Designing a minibinder against a Flavobacterium DUF4844 protein

The target is a DUF4844 domain-containing protein from Flavobacterium. Its binding site is a helical surface on which hydrophobic side chains lie among charged and polar ones.

The target sequence is: MPHKSIKEKLVQLRKEPKFTMPLSIYYPGLDNEMVRVELSKIIDRSIFEIYSKIEQGLDRLMLLDILHNTMEKFKCFHLNDNDFIYIRQYLNRIILIVEWDCNPDDLRNLI

The starting design is a minibinder of 68 residues: MELTEEEKRRRRELAILANKASETLKKAAKILEELKEAGIDEKVYETLKKILDQMVQAAFNYFVEQDQ

Predicted structure:
Amino acid sequence: MPHKSIKEKLVQLRKEPKFTMPLSIYYPGLDNEMVRVELSKIIDRSIFEIYSKIEQGLDRLMLLDILHNTMEKFKCFHLNDNDFIYIRQYLNRIILIVEWDCNPDDLRNLI
Amino acid sequence: MELTEEEKRRRRELAILANKASETLKKAAKILEELKEAGIDEKVYETLKKILDQMVQAAFNYFVEQDQ
């Protein structure tokens, strides 16, 4: 039986640099470092919220609500289409990590 | 099976605390934004936001360490 936990995968995902230009061929990154840091915090807080609920039972409605609220926070910034594609890909990686316990039909409206 | 009753209790207590910490910090973040909308001084807002960000990071790091 695999002993690798959803929590370990979330910790690894949170450690990844976010919104960076030089490390991504498919995403040019953000020029404004203050904006990059603020957007990274949005994702990092969402990962913590999900992490904190794993042991007590993260249901699909909770996950969808968390990710929806996360997406709404990005709308306050002047982001282009490439930024939103990057954000959606990042949120989808979170869905894939926790989907071991989720019904895909409940998650389809988010992305 | 490697889970003792004592370890099960510890894990349940940590999970409850992690959820409480996350919800408390989320509420604090909402209150801070409400204060901003109510017109608090920008410097006070930025200071409180920095403190909140540090609290969120420290809390997460603590619970990750406890899970190891």

The binder meets the site with two helices. Helix 1 lies along target residues Glu49, Ser52, Lys53 and Glu55, while helix 2 runs from target Glu38 and Lys41 toward Arg14, Val11 and Tyr51. Both reach target Phe48. Every structure and outcome described here comes from computational prediction, and none from a laboratory measurement. Each candidate makes one change to the current lead, the best design so far, and is judged against it.

The first candidate carries S22Y, in helix 1, where the binder's serine rests against target Phe48. Once this change is made, the binder is predicted to grip the target much more loosely than the starting design does. No reliable bound arrangement emerges, so the tyrosine's contacts are unknown. A space that suits serine is probably too tight for an aromatic ring, and Ser22 stays.

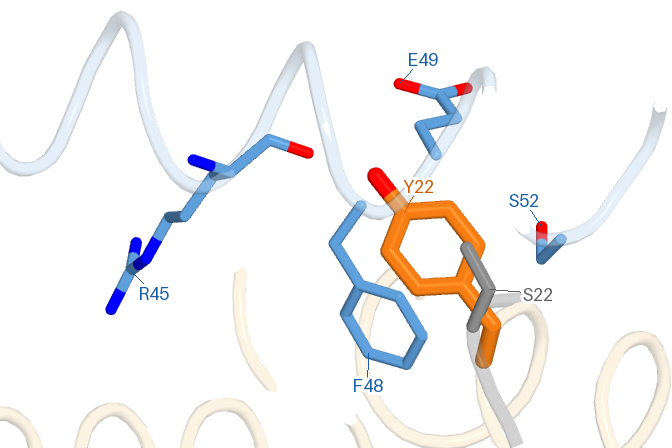
S22Y is overlaid on the earlier design's pose, with the old side chain in gray, the new one in orange, and target Arg45, Phe48, Glu49 and Ser52 in blue. Only one of the repeated predictions is pictured each time, with dashes for its possible hydrogen bonds; some don't hold up in repeat predictions, and the text doesn't count them.

One turn back along helix 1, A18T replaces an alanine that touches target Ser52. With A18T, the binder is predicted to grip much better. The threonine keeps the Ser52 contact and also reaches target Tyr51. Elsewhere, binder Phe60 gains a contact with target Ile47, and binder Asn61 a hydrogen bond to target Arg14. The modest extra bulk seems to fill a gap and help both helices settle. This candidate becomes the current lead.

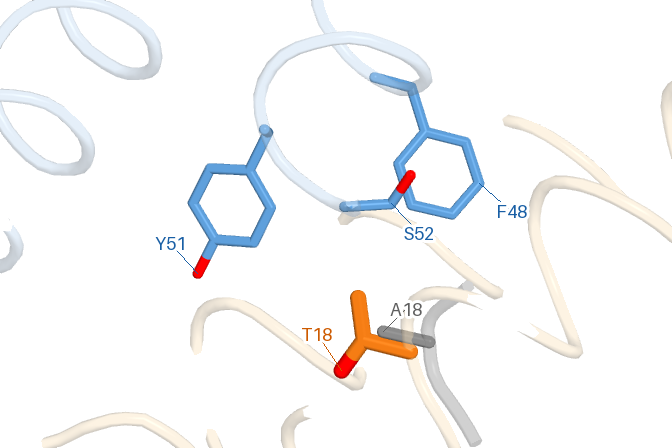
A18T is shown with target Phe48, Tyr51 and Ser52.

E23L alters a helix 1 glutamate that forms a salt bridge with target Lys53 but also lies near the negative charge of target Glu49. The prediction is for greatly weakened binding relative to the current lead. The binder can no longer be placed with confidence. Leucine removes attraction and repulsion together, so the result suggests that the salt bridge is worth more than the repulsion costs. Glu23 is retained.

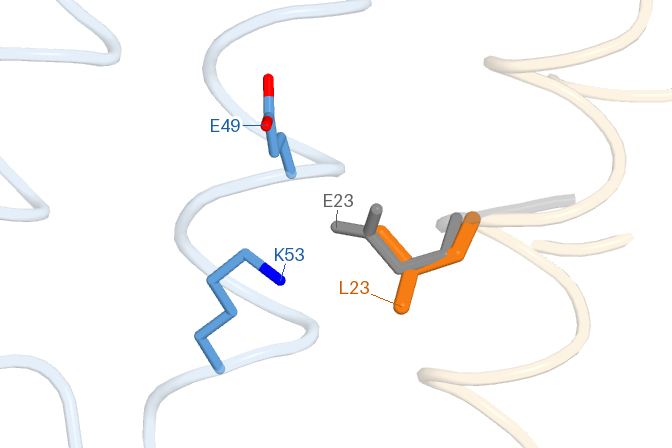
E23L is overlaid on the earlier pose beside target Glu49 and Lys53.

In helix 2, Q57R replaces a glutamine that only grazes target Arg14 in the current lead. Once the arginine is in place, the binder is expected to hold the target more loosely. The new side chain brings its positive charge close to that of Arg14, making repulsion the likely cause. The change is dropped.

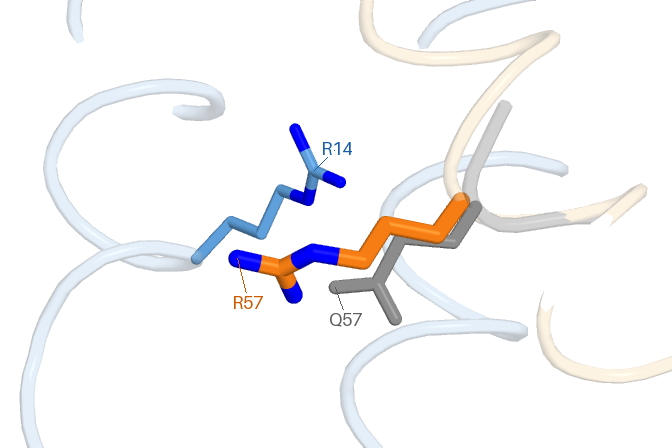
Q57R is shown with target Arg14.

A59L enlarges a helix 2 alanine that sits against target Phe48. With leucine here, the modelled grip is much worse, and no dependable complex is found. As at binder position 22, the target's ring probably comes too close to leave room for a large side chain. The lead keeps Ala59.

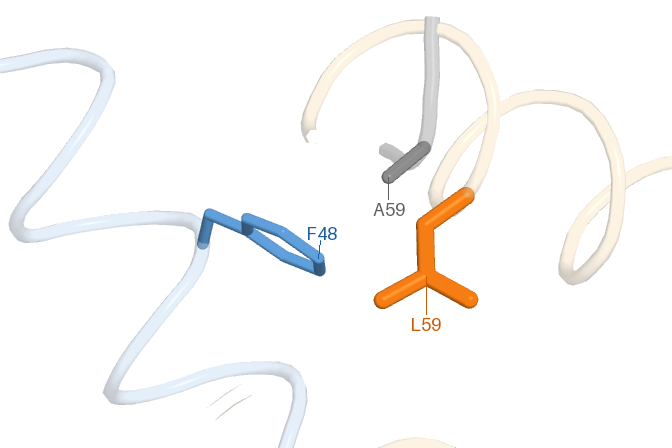
A59L is overlaid on the earlier pose next to target Phe48.

R12S shortens a helix 1 arginine that has no lasting contact with the target. Predicted binding is essentially unchanged relative to the current lead. The serine finds no steady partner either, which suggests that this position lies outside the working interface. The change is not carried forward.

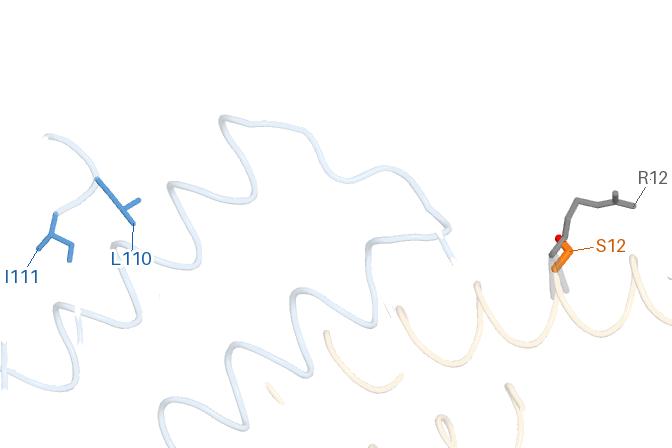
R12S is shown with target Leu110 and Ile111.

F63H exchanges one ring for another late in helix 2, where the binder's phenylalanine lies against target Phe48. Once this exchange is made, the binder is predicted to hold on far more loosely, and its position on the target becomes uncertain. Histidine is smaller and more polar, and its nitrogens are costly to bury without hydrogen bond partners. The contact appears to need a hydrophobic ring, so Phe63 stays.

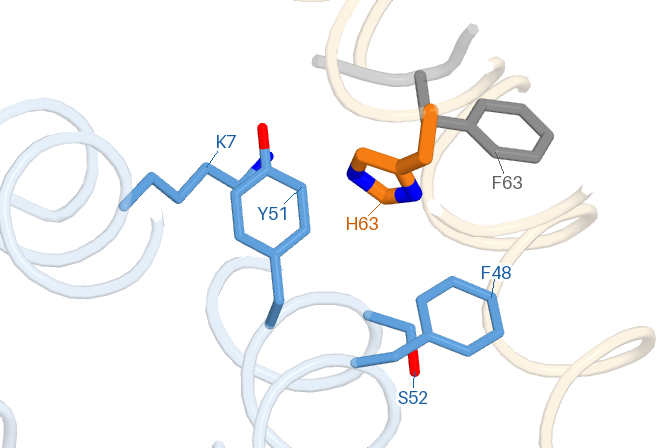
F63H is shown with target Lys7, Phe48, Tyr51 and Ser52.

E23W returns to the helix 1 glutamate that pairs with target Lys53 near target Glu49. With tryptophan here, the computed grip is much worse. No convincing bound structure results, and the change is discarded. Two hydrophobic side chains of quite different shape now fare alike, which points to the lost charge pair, perhaps aggravated by placing a nonpolar group among charged neighbors.

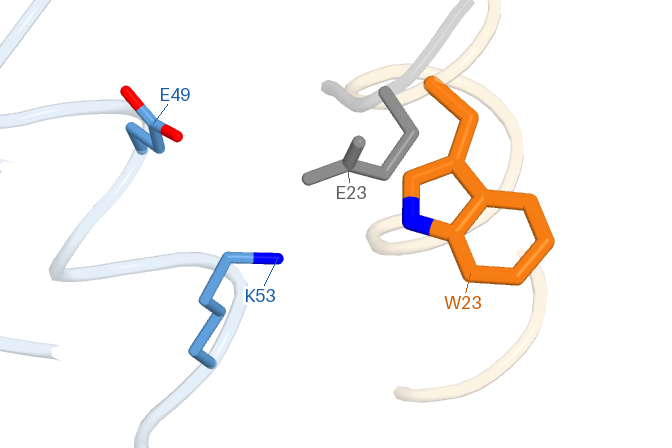
E23W is overlaid on the earlier pose beside target Glu49 and Lys53.

A15I puts a branched side chain in place of a helix 1 alanine that touches target Glu55. Binding is predicted to be greatly weakened relative to the current lead. The isoleucine touches both Glu55 and Gln56 of the target, but binder Phe60 loses target Ile47, and binder Asn61 loses its hydrogen bond to target Arg14. Bulk here may tilt the binder, so that a local gain costs contacts on the other helix. Ala15 is kept.

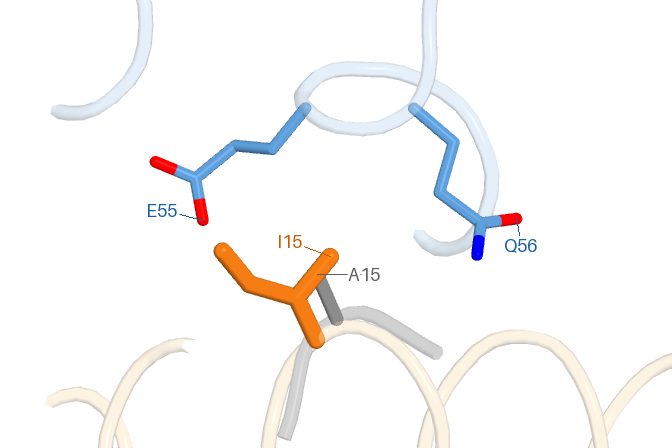
A15I is shown with target Glu55 and Gln56.

A15G removes the same alanine's methyl group, which lies by target Glu55. Once it is gone, the binder is expected to grip about as tightly as the current lead does. Glycine only brushes target Ser52, Glu55 and Gln56. Taken with the isoleucine result, this suggests that staying small matters more here than making contact. The lead remains as it is.

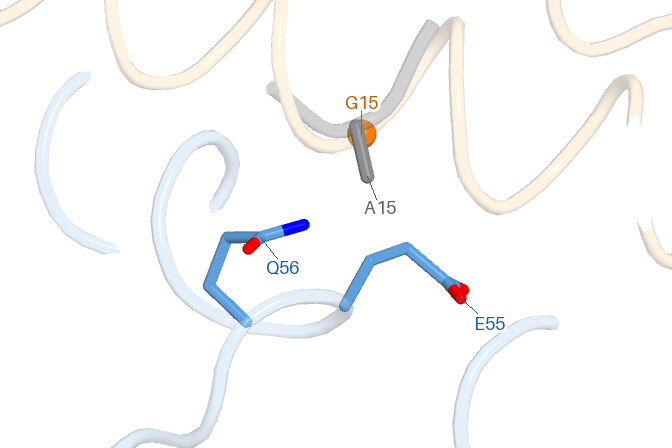
A15G is shown with target Glu55 and Gln56.

F60M replaces a helix 2 phenylalanine nestled among target Arg14, Ile47, Phe48 and Tyr51. With methionine here, the binder is predicted to grip much worse, and it has no well-defined place on the target. Methionine is hydrophobic, but its slim, flexible chain probably cannot stand in for the broad, rigid face of a ring. Phe60 stays.

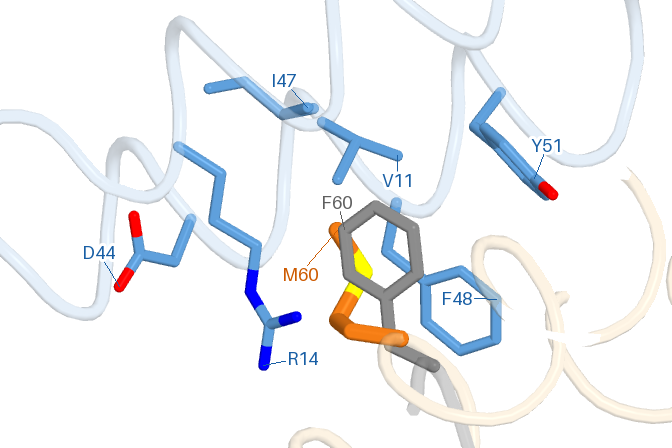
F60M is overlaid on the earlier pose among target Val11, Arg14, Asp44, Ile47, Phe48 and Tyr51.

N19Y changes a helix 1 asparagine that hydrogen bonds to target Lys53 and Gln56 and also leans on the latter. The computed result is sharply weakened binding, with no trustworthy arrangement of the complex. A compact amide can both donate and accept hydrogen bonds near the backbone, whereas tyrosine probably crowds these partners and holds its hydroxyl too far out. The lead keeps Asn19.

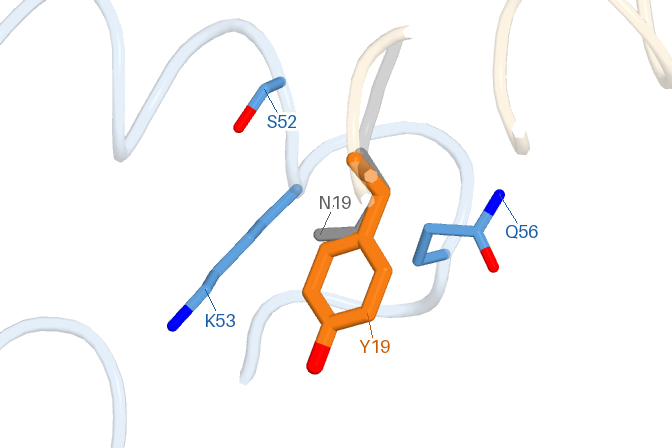
N19Y is shown with target Ser52, Lys53 and Gln56.

F60I revisits the helix 2 ring that contacts target Arg14, Ile47, Phe48 and Tyr51. Once isoleucine takes its place, the predicted hold is far looser than that of the current lead. The binder again cannot be reliably positioned, and the change is dropped. Neither a flexible nor a branched hydrophobic chain replaces phenylalanine, so the ring's size and flat shape seem to matter.

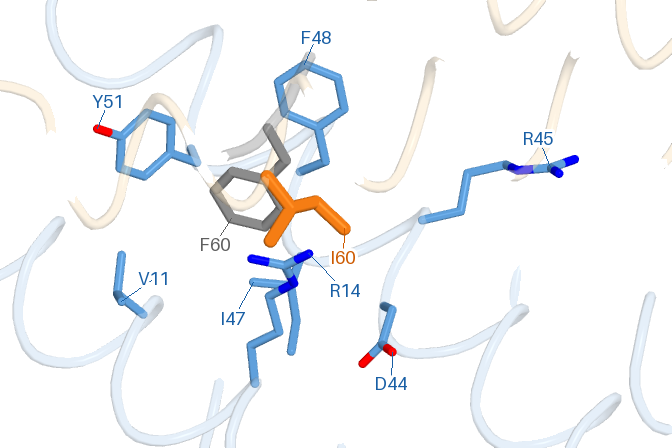
F60I is overlaid on the earlier pose among target Val11, Arg14, Asp44, Arg45, Ile47, Phe48 and Tyr51.

V56Y enlarges a helix 2 valine that touches target Phe48. With V56Y, the binder is predicted to grip better. The tyrosine keeps that contact and extends to target Arg45, while binder Asp53 no longer sits close to the like charge of target Glu38. Aromatic rings often lie favorably along arginine side chains, and this position apparently has room for one. The candidate, carrying A18T and V56Y, becomes the current lead.

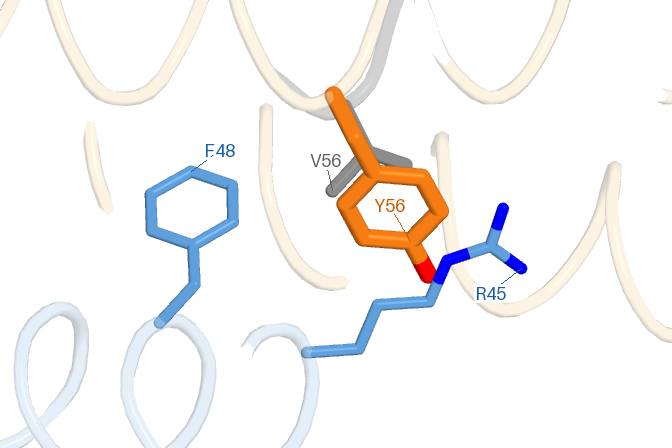
V56Y is shown with target Arg45 and Phe48.

V64M lengthens a valine near the end of helix 2 that rests on target Val11 and Tyr51. Predicted binding is improved relative to the current lead. Methionine retains those partners and adds target Arg14 and Phe48. Binder Phe60 trades target Ile47 and Tyr51 for Asp44 and Arg45, and binder Thr18 now meets target Phe48. The longer, flexible chain likely reaches space that valine leaves empty and lets its neighbors repack. V64M joins the current lead.

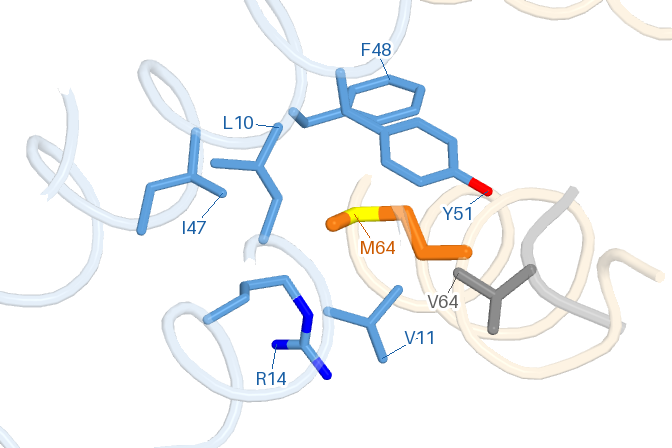
V64M is shown with target Leu10, Val11, Arg14, Ile47, Phe48 and Tyr51.

Q57E places a negative charge in helix 2, where the glutamine makes only glancing contact with target Arg14. Once this change is made, the binder is expected to hold about as tightly as the current lead does. The glutamate also just skims Arg14, and binder Asp67 loses its salt bridge to target Lys7 and its hydrogen bond to target Tyr51. The contacts do not explain why those losses cost so little. Although a like charge at position 57 appears to hurt, an opposite charge brings no evident gain, and Gln57 stays.

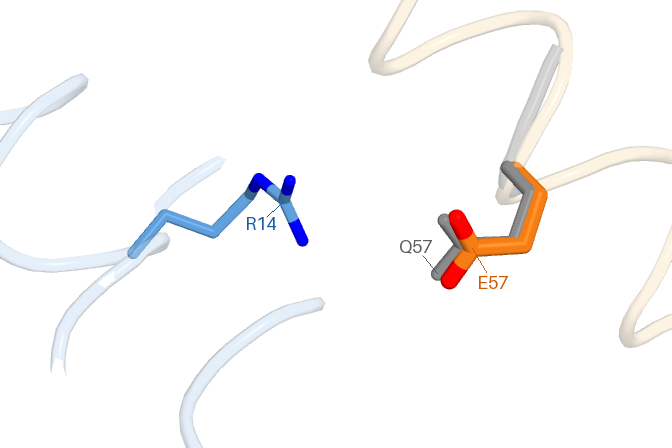
Q57E is shown with target Arg14.

E23G removes the helix 1 side chain that bridges to target Lys53 beside target Glu49. With glycine here, the modelled grip is worse. The position has no lasting target contact, and binder Asn19 loses its hydrogen bond to target Gln56. Glycine may loosen the helix, but the missing salt bridge is the likely reason shared by all three replacements of Glu23. The change is not kept.

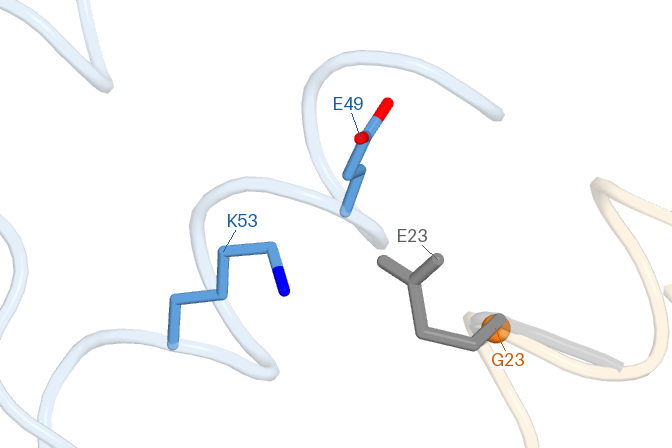
E23G is shown with target Glu49 and Lys53.

The best design overall combines A18T, V56Y and V64M. It is predicted to bind much better than the starting design, and its interface is modelled with confidence.

Its sequence is: MELTEEEKRRRRELAILTNKASETLKKAAKILEELKEAGIDEKVYETLKKILDQMYQAAFNYFMEQDQ

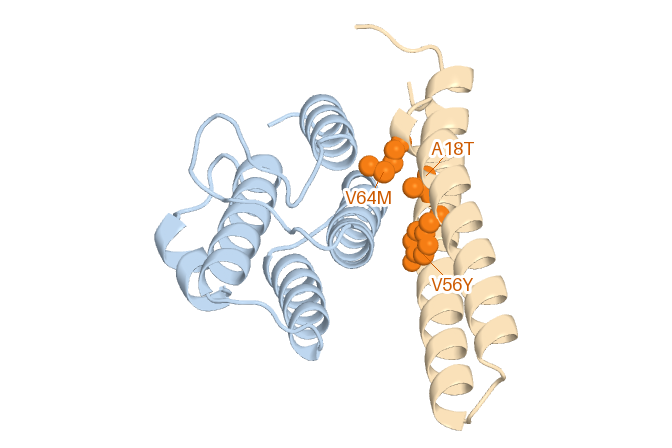
The whole final complex is shown with the target in pale blue, the binder in pale orange, and the side chains changed by A18T, V56Y and V64M as orange spheres.

Against this target, the predictions favor a binder that surrounds target Phe48 and reaches Tyr51 with side chains sized to each position. On the binder, that means phenylalanine rings at 60 and 63, a long flexible hydrophobic residue such as methionine at 64, a tyrosine at 56 that extends to target Arg45, and a modestly sized threonine at 18. They also favor keeping the polar border, especially binder Asn19, which hydrogen bonds to target Lys53 and Gln56, and binder Glu23, which pairs with target Lys53. Binder Lys26, Lys49, Asp53, Glu65 and Asp67 form further salt bridges in the final model, though no candidate tests them directly.

The predictions disfavor bulky side chains at binder positions 15, 19, 22 and 59, methionine or isoleucine at 60, a polar ring at 63, loss of the acid at 23, and a positive charge at 57 facing target Arg14. Added size is favored only where there appears to be room for it, as at binder positions 18, 56 and 64.